A tyrosine on a helix of this target, a DUF2187 domain-containing protein from Lactobacillaceae, offered a ring to pack against and a hydroxyl for hydrogen bonding. It shared the binding site with a largely hydrophobic strand and several loops.

Target sequence: MAVELKIGDYVAGKKFASLEHDFKGEIEKVYENSVLILIKEFQKADEPIVNEYNHRAVVRKDDAKLIKAAPKPKVVPEKED

Starting antibody Fv: VH: QVQLVQSGAEVKKPGSSVKVSCKASGGFDPAARHSWVRQAPGQGLEWMGGIIKALDILNYAQKFQGRVTITADESTSTAYMELSSLRSEDTAVYYCARSGIVFSDEDGYYIWGQGTMVTVSS VL: DIQMTQSPSTLSASVGDRVTITCRASQSIKHLLAWYQQKPGKAPKLLIYKASSLQSGVPSRFSGSGSGTEFTLTISSLQPDDFATYYCQQASLSSSTFGGGTKVEIK

The predicted pose of the binder on its target:
């Protein structure tokens, strides 16, 4: 019973080998098996690596745990593209 | 399976440029690291640079800074490496390689192109 | 750039031998190290990633260990297919460096 992650969701991202600690941030893109997270919260010890990553990380969907869901888009105004 | 197919061998004169292409048959993965590695005859592997489109990251080895340009065209699933101001010591096989979708600094290059021989002769 | 020092540069061994190849990083790379096998005229083949994780399809006689600055690739019982050149690689998000290679030759 997996929660479907979407753009704007605030998530906890599981650390990976370059980072020493888990991080938190907002989903910017959703791929088939992963998400791109804009890192908002991270431990200071990880700052050099976070800077190297341009404050972004791509993690598996299973490694991103929902903290706060993005507001659902309003139905009436819809932007076509 | 995903395959990386590179452009054909090239013979170049000193001072010119070469642009090698690398097409991903299974599609371009913007979250993967797409790297270029070369190997001169009888020599070891030498990393030239890499790109991760999803992270807006583009890095070059110090040795090649200023001479190498790495780009990717997602619409054609093709990565490119251009090396300018060619010298005889740039004679090598040039490989493209791809690492994992996530944690590319944790995964190795599990997919390699077939290599492109570039010969620079005066 | 991080320097990777690989030793030995050449190693003579017989089928059945235990082979150990070492790689030393100029500064800590934690576990961000991969091992490759390359045969003449072929692209490298990934054997080990994250210092000790065996790539799918690689025989279990290959193993990797180490962290920080010292790493080893071990072939527990050398087979005829294992005569090749082996490379270590450190990979961070911003850069990568290969070791100089170890040619494993038949004794």
């Amino acid at each position: 019973m997996a929660v479907e992650l979407k753009i704007g969701d605030y998530v906890a991202g599981k650390k990976f080998a370059s980072l020493e600690h888990d991080f938190k941030g907002e989903i910017e893109k959703v791929y088939e098996n992963s998400v791109l997270i804009l890192i908002k919260e991270f431990q200071k010890a990880d700052e050099p690596i976070v800077n190297e990553y341009n404050h972004r990380a791509v993690v598996r969907k299973d490694d991103a745990k929902l903290i706060k869901a993005a507001p659902k888009p309003k139905v009436v105004p819809e932007k076509e593209d | 399976q995903v395959q990386l197919v590179q452009s054909g061998a090239e013979v170049k004169k000193p001072g010119s440029s070469v642009k090698v292409s690398c097409k991903a048959s299974g599609g371009f993965d913007p979250a993967a690291r797409h790297s270029w590695v070369r190997q001169a005859p009888g020599q070891g592997l030498e990393w030239m640079g890499g790109i991760i489109k999803a992270l807006d990251i583009l890095n070059y080895a110090q040795k090649f800074q200023g001479r190498v340009t790495i780009t990717a065209d997602e619409s054609t699933s093709t990565a490119y490496m251009e090396l300018s101001s060619l010298r005889s010591e740039d004679t090598a096989v040039y490989y493209c390689a791809r690492s994992g979708i996530v944690f590319s600094d944790e995964d190795g290059y599990y997919i390699w192109g077939q290599g492109t021989m570039v010969t620079v002769s005066s | 750039d991080i320097q990777m020092t690989q030793s030995p540069s050449t190693l003579s061994a017989s089928v059945g031998d235990r082979v150990t190849i070492t790689c030393r990083a100029s500064q800590s790379i934690k576990h961000l190290l991969a091992w490759y096998q390359q045969k003449p005229g072929k692209a490298p083949k990934l054997l080990i990633y994250k210092a000790s994780s065996l790539q799918s399809g690689v025989p279990s006689r290959f193993s990797g260990s180490g962290s920080g600055t010292e790493f080893t690739l071990t072939i527990s019982s050398l087979q005829p297919d294992d005569f090749a050149t082996y490379y270590c690689q450190q990979a961070s998000l911003s850069s990568s460096t290969f070791g100089g290679g170890t040619k494993v030759e038949i004794k």

All structures and binding effects here came from computation, not experiment. Binder residues are labelled HC or LC for the heavy or light chain and numbered sequentially along each.

Initially, HC I57 and LC L93 lay against target Y53, while HC L55 covered the target strand from R56 to V58. LC K30 formed a salt bridge with target E20. Each step added mutations to the best design so far, called the reference.

## Step 1: Moving aromatics around

HC F103M + HC E106Y + LC H31F came first. HC F103 had rested on target F16 and V59, HC E106 had hydrogen-bonded to the backbone of target A17, and LC H31 had grazed that alanine.

The predicted verdict was inconsequential, so the starting design stayed. HC M103 reached target F16, Y53 and A57, but neither new aromatic found a steady partner. Gains and losses may have cancelled.

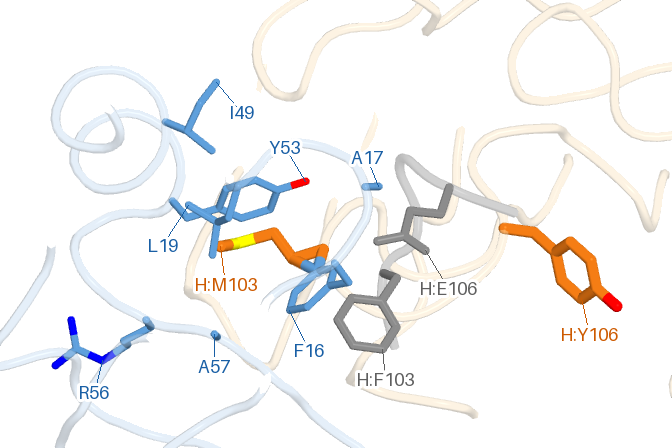
HC F103M + HC E106Y near target F16, A17, Y53 and A57, with old side chains gray, new ones orange and target residues blue. Each close-up shows one of several predicted models, with close polar atoms joined by dashes; the text counts only contacts that most of the models share.

## Step 2: Both CDR3 loops

HC F103E + LC S92Y replaced the same phenylalanine and a serine that brushed target E52.

The variant looked like a better binder in the prediction and became the reference. HC E103 only skimmed target K15 and D63, but LC Y92 packed against target S18 and I49 and made a backbone hydrogen bond to S18. That foothold plausibly outweighed HC E106 losing target A17, though neither mutation was tested alone.

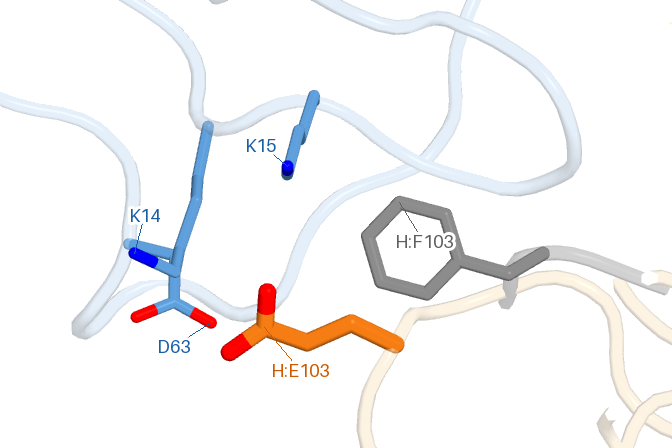
HC F103E near target K14, K15 and D63, with the old binder overlaid on the new pose.

## Step 3: Branched side chains

HC E103I + LC L32T changed the glutamate near target K15 and D63, and a CDR-L1 leucine lying on target A17 and S18.

Modelled binding was about as tight as that of the reference, which stayed. HC I103 only grazed target F16 and V58, LC T32 kept just target A17, and HC V102 left the strand. Restoring a hydrophobic residue at HC 103 brought no evident benefit in this pairing.

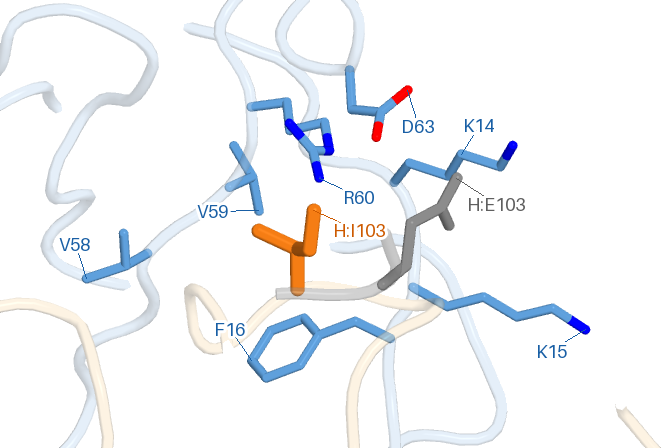
HC E103I beside target K15, F16, V58 and D63.

## Step 4: Aliphatic to polar

HC I57N + HC I101T + LC L32N replaced side chains that had touched target Y53, V58 and the A17–S18 pair, respectively.

The computed effect was detrimental, and the variant was dropped. HC N57 still met target Y53, but HC T101 merely brushed target S34 and LC N32 had no lasting contact. Lost nonpolar packing probably cost more than HC E103 gained at target V59 and R60.

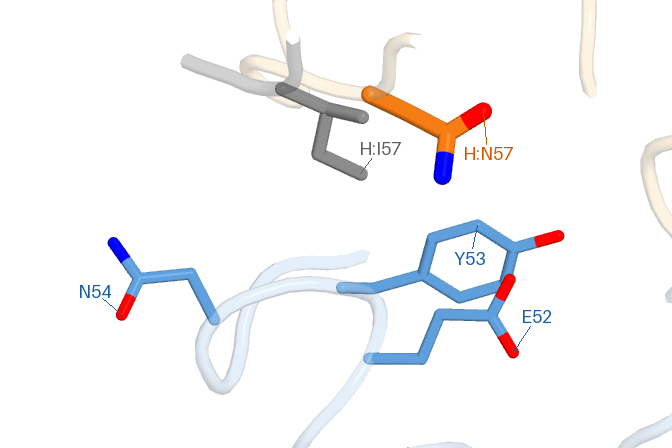
HC I57N beside target E52, Y53 and N54.

## Step 5: An isomer and an indole

HC I57L + LC L32W revisited the CDR-H2 isoleucine on target Y53 and the leucine on target A17 and S18.

This looked like a stronger binder in the model and was carried forward. HC L57 spanned target E52 and Y53, while LC W32 lay against target F16 and A17. The broad indole may have suited that nonpolar stretch of loop, although the leucine's different branching could also have helped.

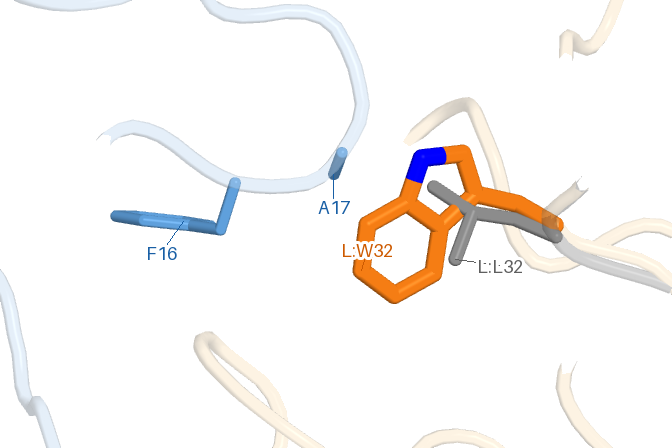
LC L32W beside target F16 and A17, with the old binder overlaid on the new pose.

## Step 6: Valine, lysine and leucine

Next came HC I101V + LC H31K + LC S94L. HC I101 had lightly touched target N33, V58 and R60, LC H31 had no steady partner, and LC S94 had hydrogen-bonded to target E52.

The result was a looser predicted binder, so the reference held. HC V101 packed against target V58, LC K31 stayed unengaged, and LC L94 traded the hydrogen bond for packing on target E52 and Y53. These contacts did not clearly explain the decline.

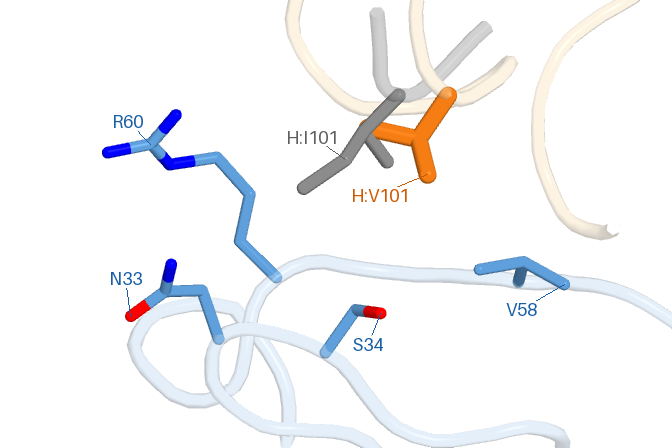
HC I101V among target N33, S34, V58 and R60.

## Step 7: Relocating a tryptophan

HC D56E + LC W32M + LC Y92W altered an aspartate whose backbone bonded to target N54, the tryptophan on target F16 and A17, and the tyrosine on target A17 and S18.

The prediction was unfavorable, and nothing was kept. HC E56 lost the bond and LC M32 retained only target A17, while LC W92 covered target S18 and I49. Those losses may have outweighed the contacts gained elsewhere on the light chain.

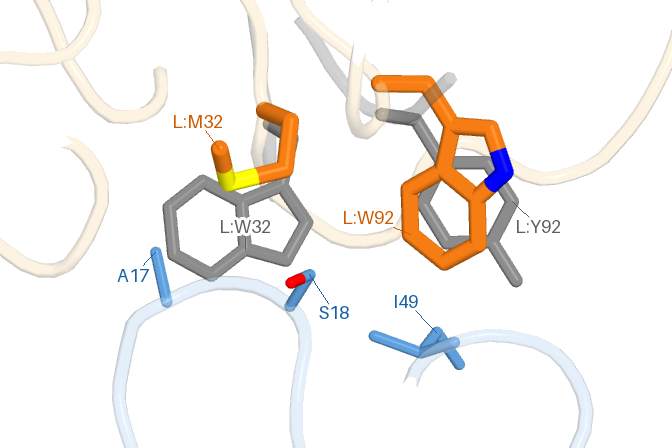
LC Y92W + LC W32M near target A17, S18 and I49, with the old binder overlaid on the new pose.

## Step 8: Proline and glycines

HC L55P + HC S104G + LC Y92G followed. HC L55 had covered target R56 to V58 and bonded through its backbone to target N54. HC S104 had touched target R60, and LC Y92 target A17 and S18.

The variant looked like a far worse binder computationally and was discarded. It could not be placed reliably on the target, so its contacts were unknown. Proline restricts the backbone and lacks an amide hydrogen, while glycine adds flexibility and removes packing; any of these could have contributed.

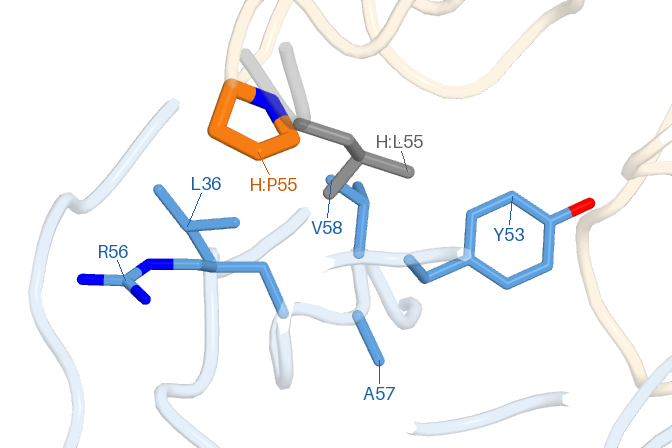
HC L55P with target L36, Y53, R56, A57 and V58.

## Step 9: Nonpolar heavy-chain swaps

HC A31V + HC I101V + HC E103M changed an alanine on target Y31 and V58, an isoleucine skimming target N33, V58 and R60, and a glutamate now lying on target F16 and V58.

Predicted binding was looser, leaving the reference unchanged. HC V31 kept the same partners and HC V101 had no steady ones. HC M103 contacted target F16, Y53, A57 and V58, with a backbone-to-backbone hydrogen bond to V58. Despite that extra reach, the design declined for no obvious reason.

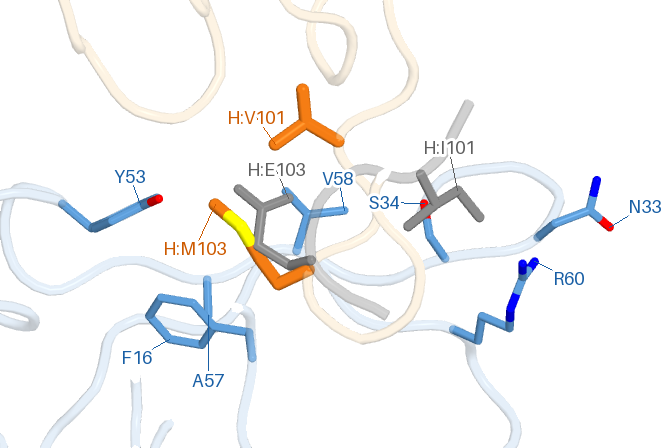
HC E103M + HC I101V near target F16, Y53, A57 and V58.

## Step 10: Shifting a positive charge

LC K30S + LC L93R + LC S94L replaced the lysine paired with target E20, a leucine now without a steady partner, and the serine bonded to target E52.

The computed verdict was beneficial, making this the reference. LC S30 hydrogen-bonded to target E20, and LC R93 formed a salt bridge with target E52. LC L94 packed against target E52 and Y53, its backbone bonding to E52. Complementing both the helix's charge and its ring probably helped, but LC S94L had also appeared in the step 6 loss, so it was no guarantee.

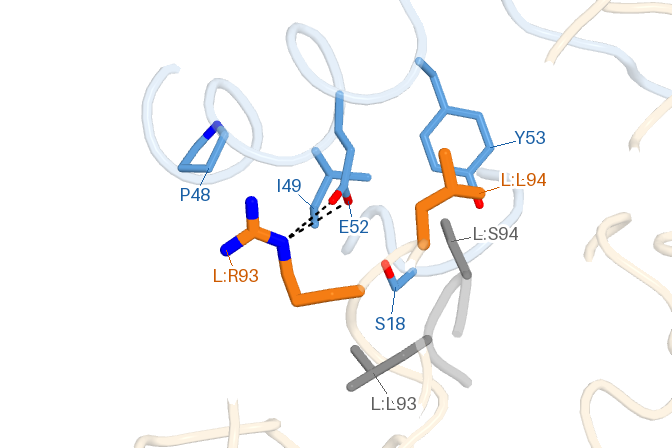
LC S94L + LC L93R beside target I49, E52 and Y53.

## Step 11: Around the target tyrosine

HC R33V + LC L94K replaced a CDR-H1 arginine hydrogen-bonded to target Y53 and the new leucine on target E52 and Y53.

The model made this look like a much poorer binder, and it was set aside. HC V33 lost contact, LC K94 kept only target Y53, and the pose shifted, taking HC L55 and HC L57 off that ring. The residues surrounding the tyrosine seemed to help position the whole antibody.

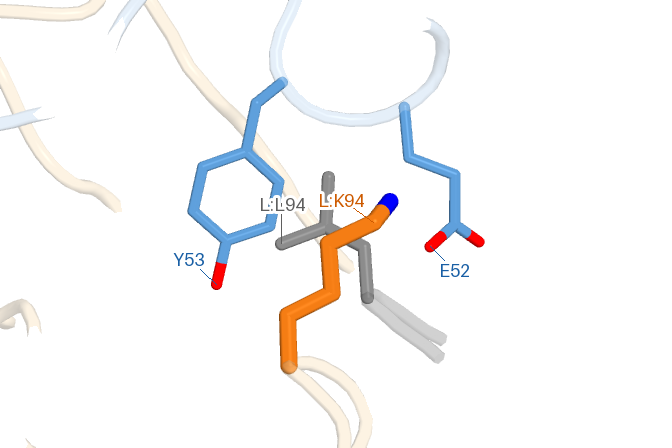
LC L94K beside target E52 and Y53.

## Step 12: Adding a ring, removing a hydroxyl

HC L55W + LC Y92F changed the leucine covering target Y53 and R56 to V58, and the tyrosine on target S18 and I49.

Expected binding was far looser, so the reference stood. LC F92 preserved the tyrosine's contacts. HC W55 kept target A57 and V58 but exchanged Y53 and R56 for L36, and HC R33 lost its bond to target Y53. Excess bulk at HC 55 was the likelier cause.

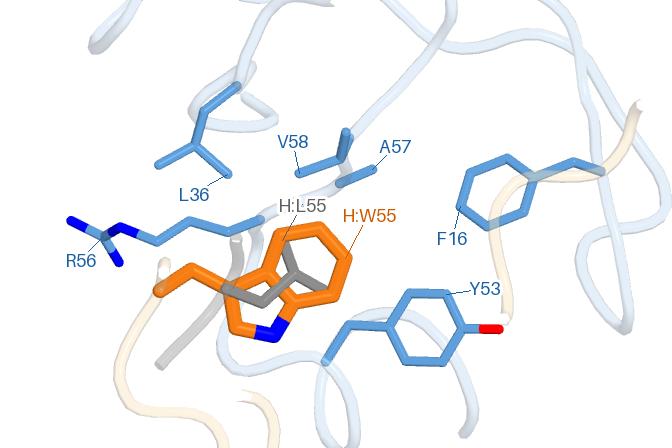
HC L55W among target L36, Y53, R56, A57 and V58.

## Step 13: In and outside the interface

In HC I101V + HC Y110D + LC S53N, only the isoleucine had steady contacts: packing on target F16, A17 and V58, and a backbone-to-backbone hydrogen bond with A17.

The predicted effect was negligible, and the variant was not adopted. HC V101 kept target F16 and the bond, while HC V102 picked up target V58, perhaps compensating for its smaller neighbor.

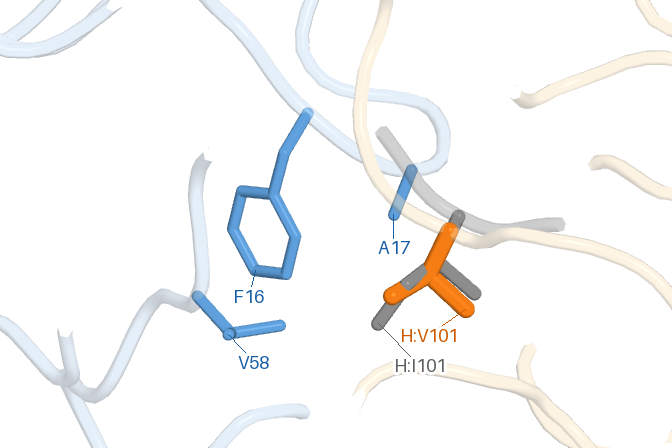
HC I101V beside target F16, A17 and V58.

## Step 14: Smaller heavy-chain residues

HC K53T + HC I101V + HC V102S changed an unengaged lysine, the same isoleucine, and a valine resting on target V59 and R60.

This looked like a better binder in the prediction and became the reference. HC T53 stayed unengaged and HC V101 behaved as in step 13. HC S102 kept target V59 and hydrogen-bonded to target D63 and the R60 backbone, while HC S104 also bonded to target D63. A small hydroxyl suiting this polar end of the strand was the likeliest explanation, though it was not isolated.

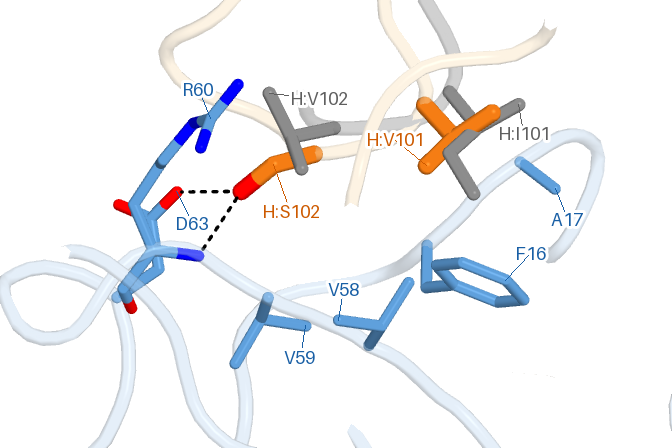
HC V102S + HC I101V near target F16, A17, V59, R60 and D63.

## Step 15: Changes across the site

HC P30S + HC S102R + LC Y92V replaced the proline on target Y31, the serine bonded to target R60 and D63, and the tyrosine at target S18 and I49.

Modelled binding was far looser, and the variant was rejected. HC S30 only grazed target Y31, HC R102 merely brushed target F16, and LC V92 met target A17 and S18 but missed I49. HC D29 also lost its salt bridge with target R60. Arginine was plausibly too long for the serine's niche, though all three mutations gave up contacts.

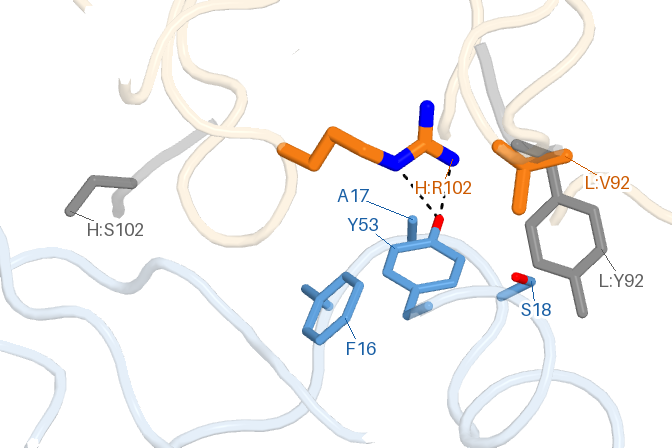
HC S102R + LC Y92V near target F16, A17, S18 and Y53, with the old binder overlaid on the new pose.

## Step 16: Next to the contact residues

HC A32F + LC S95P changed residues in CDR-H1 and CDR-L3 that had no steady target contact.

The computed verdict was strongly detrimental, and the reference remained. Neither new residue engaged the target, yet HC S102 lost its bonds to target R60 and D63, and HC A54 left target V58. Added bulk or backbone restraint may have reshaped the loops.

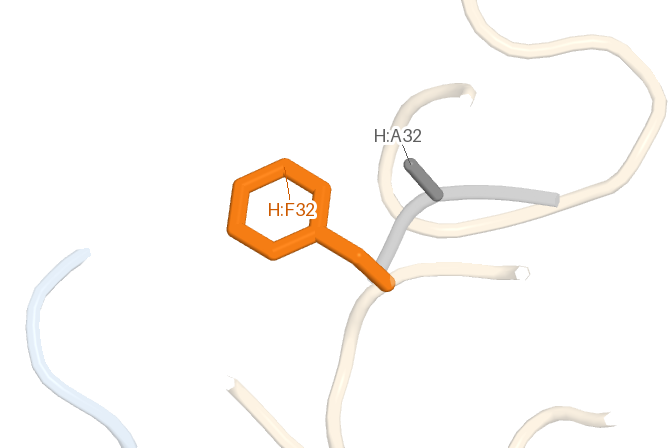
HC A32F, with no target residue close enough to be drawn.

## What the target favored

The step 14 design was the best overall, predicted to bind far better than the start, with a confidently modelled interface. It carried HC K53T + I57L + I101V + V102S + F103E and LC K30S + L32W + S92Y + L93R + S94L.

Final sequence: VH: QVQLVQSGAEVKKPGSSVKVSCKASGGFDPAARHSWVRQAPGQGLEWMGGIITALDLLNYAQKFQGRVTITADESTSTAYMELSSLRSEDTAVYYCARSGVSESDEDGYYIWGQGTMVTVSS VL: DIQMTQSPSTLSASVGDRVTITCRASQSISHWLAWYQQKPGKAPKLLIYKASSLQSGVPSRFSGSGSGTEFTLTISSLQPDDFATYYCQQAYRLSSTFGGGTKVEIK

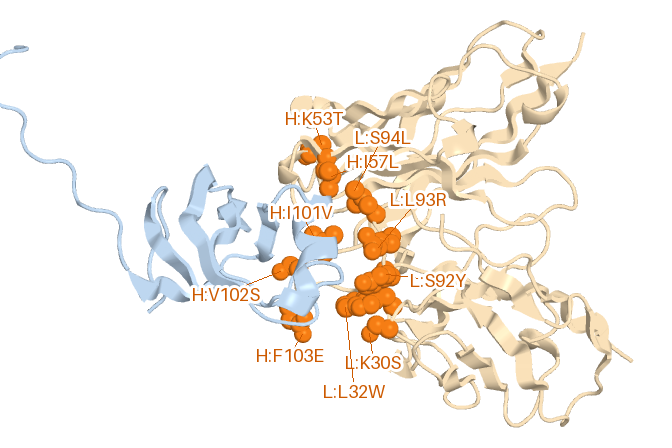
The final complex, with the target pale blue, the binder pale orange and side chains that differ from the start as orange spheres.

The predictions favored surrounding target Y53 with leucines at HC 55, HC 57 and LC 94, plus a hydrogen bond from HC R33. HC L55 also covered the hydrophobic strand, and an arginine at LC 93 sat beside acidic target E52.

Along the target loop from F16 to E20, they favored aromatics at LC 32 and LC 92, a hydrogen-bond donor at LC 30, and valine or isoleucine at HC 101. Near target R60 and D63, the best design used serines at HC 102 and HC 104, with HC D29 and HC D105 pairing with the arginine. HC 103 showed no clear preference.

The changes to avoid, all inferred from combined mutations, were proline or tryptophan at HC 55, small residues at LC 92, arginine at HC 102, and loss of the contacts around target Y53. The predictions also argued against adding bulk at HC 32 together with proline at LC 95, even though neither position steadily touched the target.